The binder covers a mostly helical surface of a DUF6455 domain-containing protein, where tryptophan, tyrosine and aliphatic side chains form a nonpolar patch bordered by glutamines and charged residues. It is a minibinder of 64 residues, and all three of its helices reach this surface.

Target sequence: MLDTRPNQPLGDEKEHYWLVQRMAQANGTDLVAAVDAGLLTQADWAGMVQRCRGCQWAEGCQRWLDRPVDALRETPEACVNHAWFAELQDWLRE

Starting binder sequence: QPHYSLAEQLRQLESEENQKIFNKAFDESQAEMRKKTGKEDQSNEELIEIQQAAFARFLAAINQ

Co-folded model of the target and the binder:
Amino acid sequence: MLDTRPNQPLGDEKEHYWLVQRMAQANGTDLVAAVDAGLLTQADWAGMVQRCRGCQWAEGCQRWLDRPVDALRETPEACVNHAWFAELQDWLRE
Amino acid sequence: QPHYSLAEQLRQLESEENQKIFNKAFDESQAEMRKKTGKEDQSNEELIEIQQAAFARFLAAINQ
């Protein structure tokens, strides 16, 4: 069952600012390197945070991130930024 | 200002102590934006401005 409540407000700006960074750490996306390579601008960064605020999976995301795992993990497909992380990872591997 | 590029922002915020300082700076910058605009929710452009102002406040706090 999807936890969809169409009239819920967007998620907290500050909370999702950190959730995006936690997800990058968990999936091995080096955000600093992406910025240095010109792959991620300030506007892109704000866009990732804003997209995350619209995510209907925020509680699941936090539980996934809180799991005690010692290895990097693939970005969950439920993450609204999944495609963006995949693109950054592909470019950075080059 | 080239001294606090996005890359520097992200690097500085890896530590829990710096995150706490930044969170306070973020709250202050957001409150100022809400007062200036009269809005409780902000556009993408206003969020960028909040983040930039928050990082400037953060740098001032840690460079004491």

Every structure and outcome here comes from computation, and none has been confirmed by experiment.

At the start, L6, A7 and L10 of the binder's first helix lie over the target region around L31, V35 and W45. The second helix crosses target E13, K14, Y17 and W18, and the third runs past target Q42, A46 and Q50. Each new design is made from the best one so far, called the working design, and compared with it. Edits are carried forward only when the prediction improves.

If Q42F is tested, in the loop between the binder's second and third helices, it should come out level with the working design. The binder's glutamine only grazes target E13 and Q50. The phenylalanine forms a backbone hydrogen bond with Q50, but such a bond makes no use of an aromatic ring, which probably has little to gain among these polar neighbours.

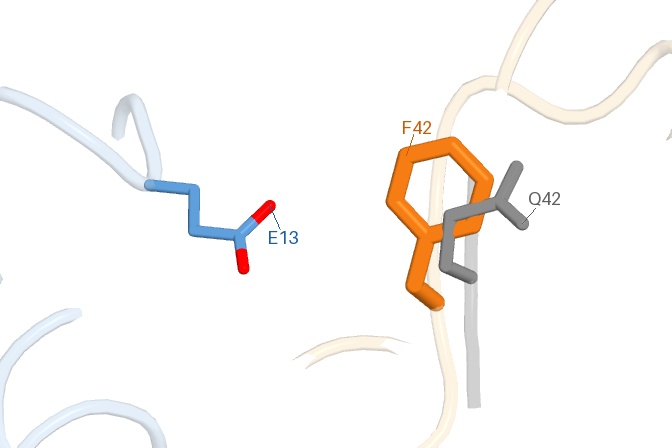
Binder edit Q42F beside target E13, with the old side chain in gray, the new one in orange and the target residue in blue. Only one of the repeated predictions is pictured each time, with dashes for its possible hydrogen bonds; a bond that most other predictions lack is treated as absent in the text.

The thing to know about F26Y, in the second helix, is that it leaves the predicted interaction with the target about the same. Both rings rest against target E13 and K14, and tyrosine adds a hydrogen bond to E13. A new hydrogen bond often just replaces one with water, which may be why this one brings no clear gain.

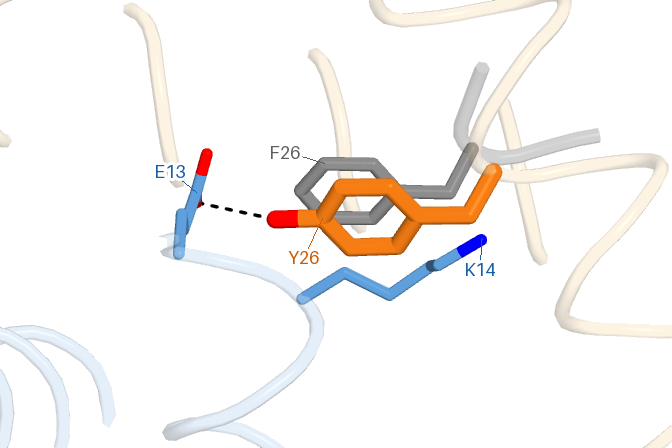
Binder edit F26Y with target E13 and K14.

If F26D and L47Y are applied together, binding is expected to stay flat. Aspartate gives up the ring's contacts with target E13 and K14 and puts a negative charge near E13. On the third helix, tyrosine keeps leucine's contacts with target E13 and Q50, extends to A46 and V49, and hydrogen bonds to E13. A loss and a gain may be cancelling, though neither edit is tested alone.

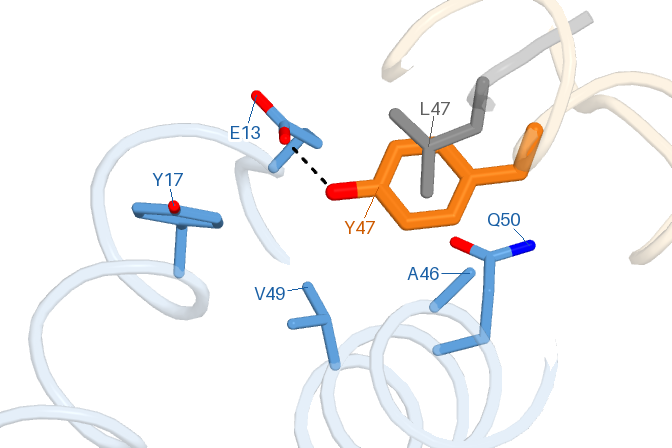
Binder edit L47Y among target E13, Y17, A46, V49 and Q50.

In the A7Q design, the binder's modelled hold on the target is essentially unchanged. Alanine in the first helix sits against target V35. Glutamine preserves that contact and reaches target D36 with a hydrogen bond, while binder L10 picks up target V32. A design can touch more of the target without faring any better.

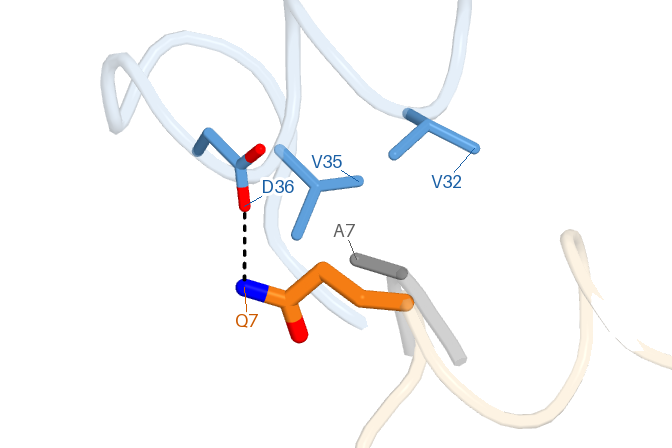
Binder edit A7Q near target V32, V35 and D36.

The L13V design's affinity is estimated to be close to that of the working design. Leucine in the first helix spans target Y17 and W18, whereas the shorter valine reaches only W18. Elsewhere, binder L47 gains contact with target V49. The link from this position to Y17 appears dispensable.

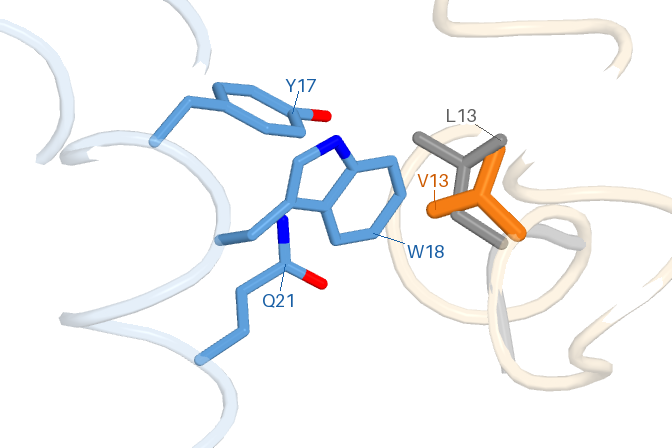
Binder edit L13V with target Y17, W18 and Q21.

Tested in the second helix, Q30H is predicted to come out even with the working design. Glutamine hydrogen bonds to target E13, and histidine does likewise while also leaning against it. Both side chains can donate a hydrogen bond to a carboxylate, so they plausibly fill the same role.

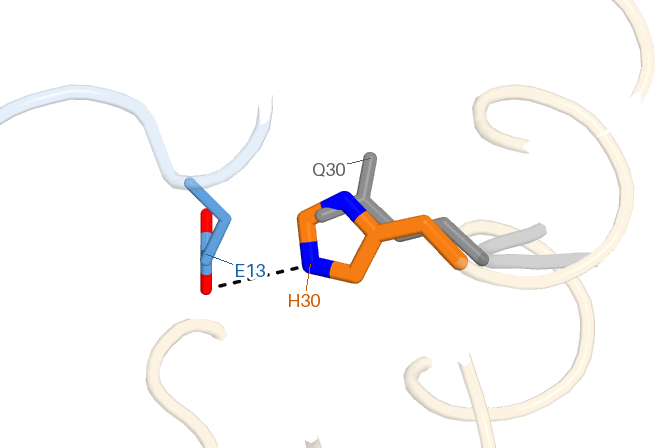
Binder edit Q30H next to target E13.

The point about L6W with I48N is that the pair makes little difference to the computed interaction. Tryptophan meets the same target residues as leucine, V35, Q42 and W45, and asparagine on the third helix still touches target A46. Small gains elsewhere come with a lost contact between binder L10 and target W45. Binder position 6 seems to have room for a large ring.

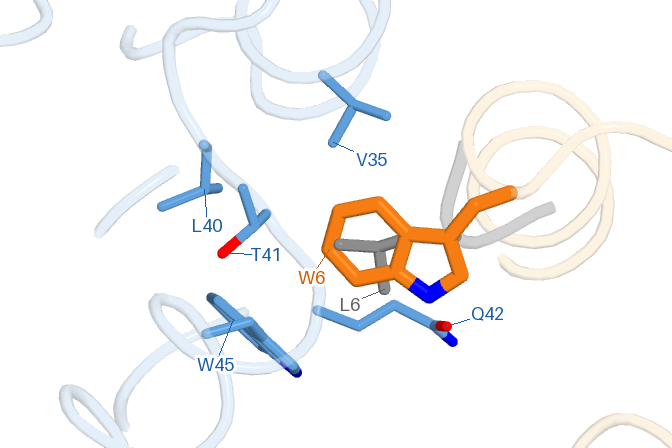
Binder edit L6W among target V35, L40, T41, Q42 and W45.

If E40K is applied to the binder, predicted binding stays where it is. Neither glutamate nor lysine at this loop position makes a lasting contact with the target, which likely explains why even a reversal of charge passes unnoticed.

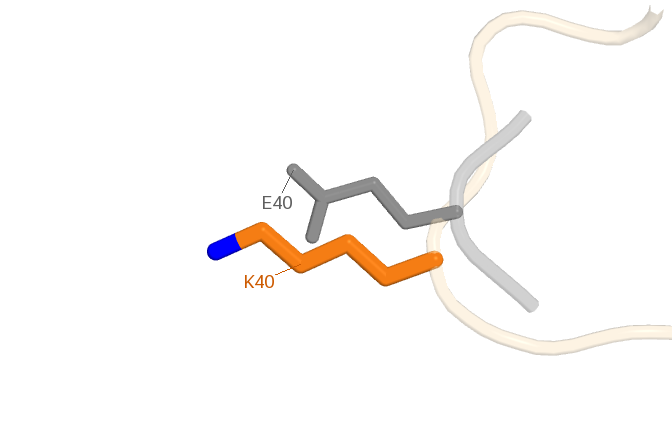
Binder edit E40K, with no target residue near enough to be drawn.

In the N23Y design, the binder's hold on the target is predicted to be weaker. Asparagine in the second helix fits against target K14 and W18 and hydrogen bonds to W18. The tyrosine design cannot be placed reliably on the target, so its contacts are unknown. One reasonable inference is that the ring is too large for a site suited to a compact polar group.

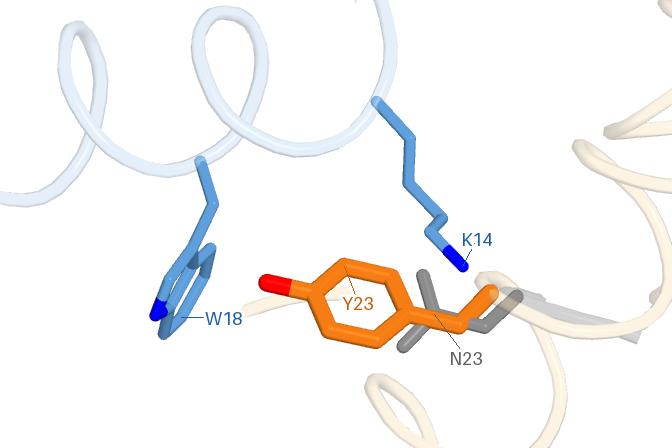
Binder edit N23Y with target K14 and W18.

The estimated affinity of the A7G design is similar to that of the working design. Without alanine's methyl group, the contact with target V35 fades to a light brush against V32 and V35. Since glutamine also makes little difference here, binder position 7 appears to contribute little.

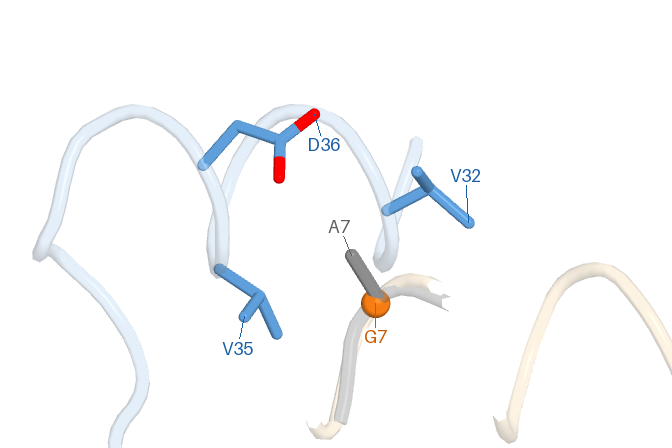
Binder edit A7G near target V32, V35 and D36.

If Q19I and I50N are tested together, they should finish level with the working design. Isoleucine in the second helix lies against target W18, as glutamine does. In the third helix, asparagine turns a marginal contact with target E13 into a hydrogen bond. Binder I48 gains target A43, but binder N44 loses its hydrogen bond to target Q50. The starting sequence remains the working design.

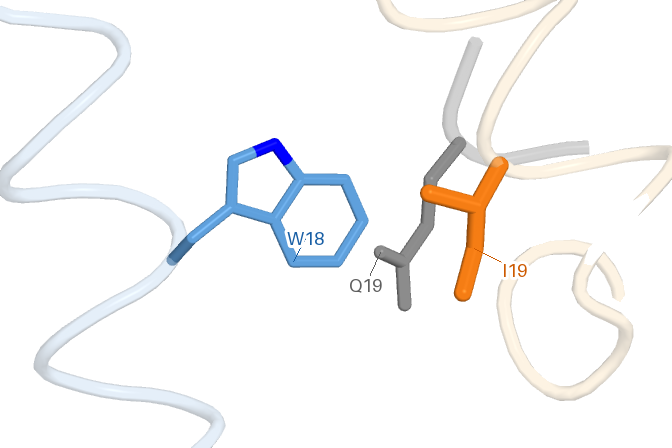
Binder edit Q19I beside target W18.

The thing to know about Q51W, in the third helix, is that it greatly strengthens the predicted interaction. Glutamine touches target Y17 and hydrogen bonds to target Q42. Tryptophan gives up that bond, keeps Y17, and spreads across target W45, A46 and V49. These residues offer a largely nonpolar surface, and a broad indole ring probably shields it from water far better than an amide can. Binder Q42 also gains a backbone hydrogen bond to target E13, and binder N44 meets target A46. Q51W enters the working design.

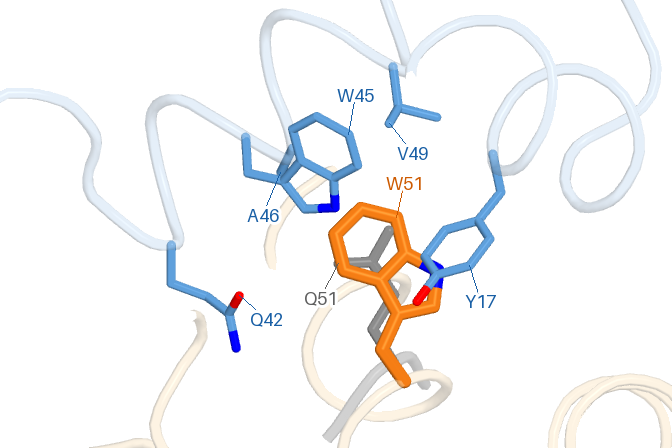
Binder edit Q51W among target Y17, Q42, W45, A46 and V49.

If L6E is applied to this new working design, binding is expected to fall sharply. Leucine covers target V35, Q42 and W45, but glutamate retains only Q42, to which it hydrogen bonds. Contacts from binder L10 to target Q21 and from binder F26 to target Y17 also disappear. A carboxylate is costly to bury against nonpolar groups, and the new hydrogen bonding apparently cannot make up for the lost packing.

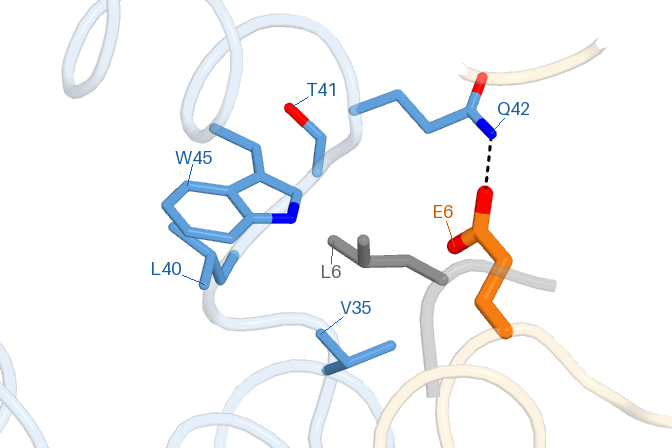
Binder edit L6E with target V35, L40, T41, Q42 and W45.

In the design combining L6F and N23I, the modelled hold on the target is much weaker. Phenylalanine keeps leucine's partners and adds target T41. Isoleucine stays against target K14 and W18 but loses the hydrogen bond to W18, and binder L10, L13 and F26 each shed a contact. The edits are not separated, but the earlier tolerance of tryptophan at position 6 and the setback with N23Y make N23I the likelier cause.

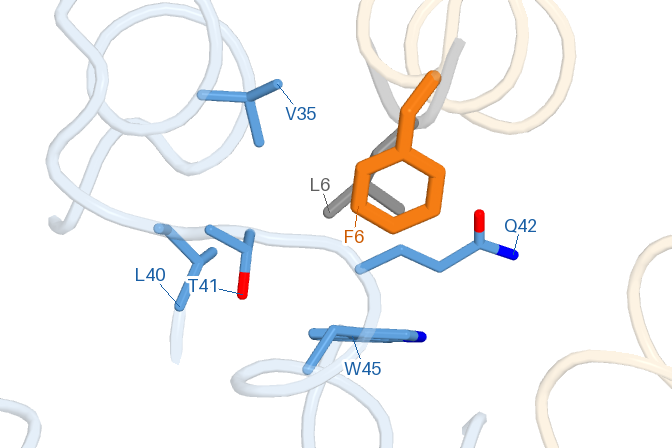
Binder edit L6F with target V35, L40, T41, Q42 and W45.

With A7V and D41N, affinity is estimated to be close to that of the working design. Valine adds target V32 to the existing V35 contact. In the loop, asparagine trades a salt bridge with target R53 for a hydrogen bond, while removing a negative charge that sits near target E13. Other contacts come and go, including the loss of a salt bridge from binder R11 to target D36, and the changes may roughly balance.

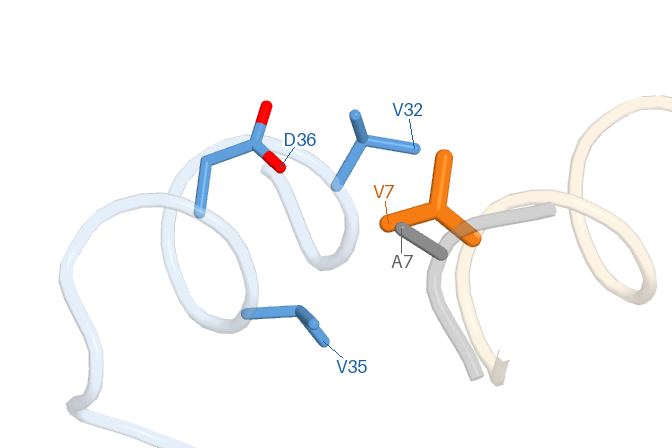
Binder edit A7V near target V32, V35 and D36.

If D27W is tested in the second helix, it should come out behind the working design. Aspartate forms a salt bridge with target K14, whereas tryptophan lies against target D12 and the binder shifts on the surface. Binder L10 loses target Q21 and L31, and binder L13 loses target Y17. Making room for the bulky ring seems to disturb the seating of the first helix.

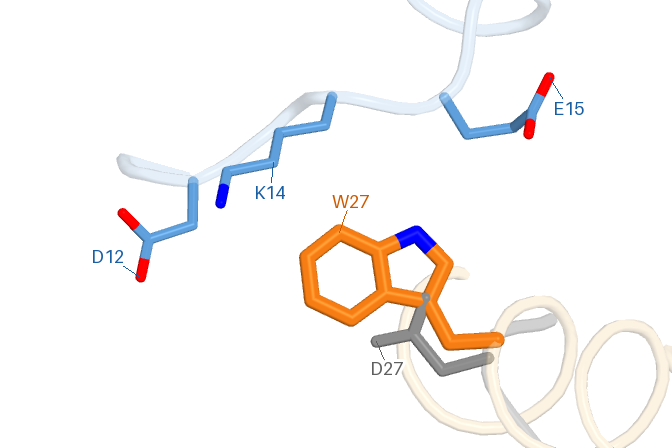
Binder edit D27W with target D12, K14 and E15, the old binder overlaid on the new pose.

If L10F and D27Q are applied together, binding is predicted to go up. Phenylalanine keeps leucine's contacts with target Q21, L31 and W45 and adds V35, plausibly filling this nonpolar region more fully. Glutamine gives up the salt bridge but stays against target K14, suggesting that lost charge alone may not explain the D27W result. New hydrogen bonds join binder N23 to target K14, binder Q9 to target Y17 and, through backbone, binder Y4 to target Q42. Neither edit can take the credit alone, and both join the working design.

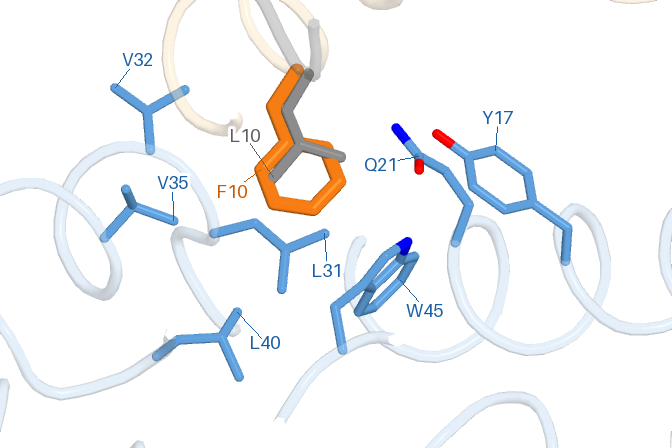
Binder edit L10F among target Y17, Q21, L31, V32, V35, L40 and W45.

In the Q9I design, the binder's computed hold on the target is stronger. Glutamine in the first helix hydrogen bonds to target Y17, while isoleucine scarcely reaches it, so the local contacts do not explain the gain. Elsewhere, binder F26 regains target E13, and binder Q30 and W51 hydrogen bond to target D12 and Q42, respectively. Binder F10 loses target Q21, and W51 loses target V49. The effect may be indirect, and Q9I is kept.

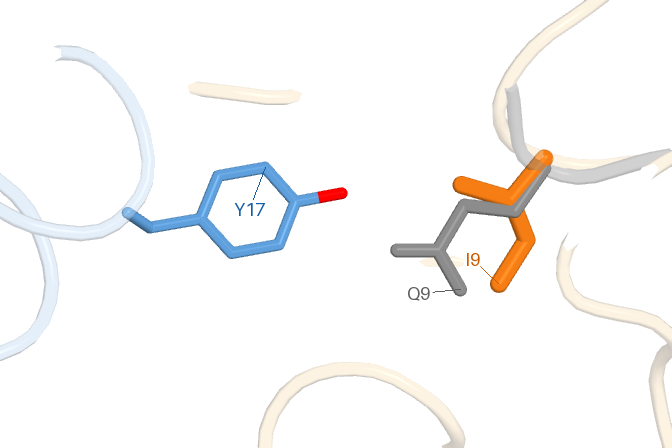
Binder edit Q9I beside target Y17.

The best design overall carries Q9I, L10F, D27Q and Q51W. It is predicted to bind far better than the starting binder, and its interface is modelled with confidence.

Final binder sequence: QPHYSLAEIFRQLESEENQKIFNKAFQESQAEMRKKTGKEDQSNEELIEIWQAAFARFLAAINQ

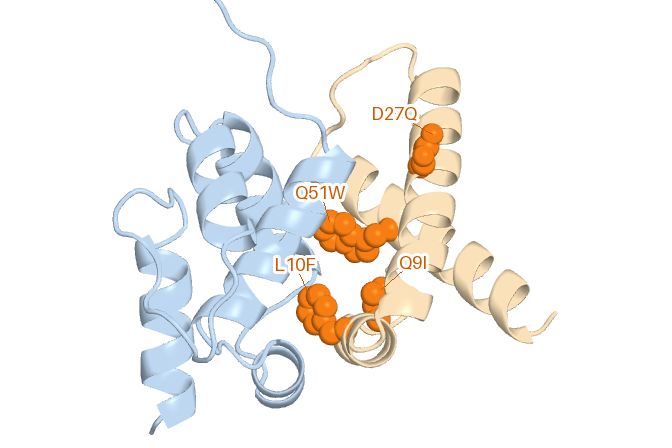
The whole final complex, with the target in pale blue, the binder in pale orange and the side chains that differ from the start as orange spheres.

Against this target, the predictions most clearly favor generous coverage of the nonpolar surface around its W45. At binder position 51, they favor tryptophan, lying against target Y17, W45 and A46. Binder position 6 calls for a hydrophobic side chain facing target V35 and W45, and leucine is enough. Phenylalanine at binder position 10, against target L31, V35, L40 and W45, is favored in combination with glutamine at 27. Isoleucine is preferred to glutamine at binder position 9, for reasons the contacts leave open.

Along target K14 and W18, the predictions favor keeping binder N23, a small side chain that can hydrogen bond, with binder F22 and F26 covering target Y17 nearby. They argue against a negative charge at binder position 6, tryptophan at 27, and tyrosine or probably isoleucine at 23. Binder positions 7, 13, 30, 40 and 42 tolerate the edits tried without benefit, and simply adding a hydrogen bond to target E13 or D36 brings no clear predicted gain.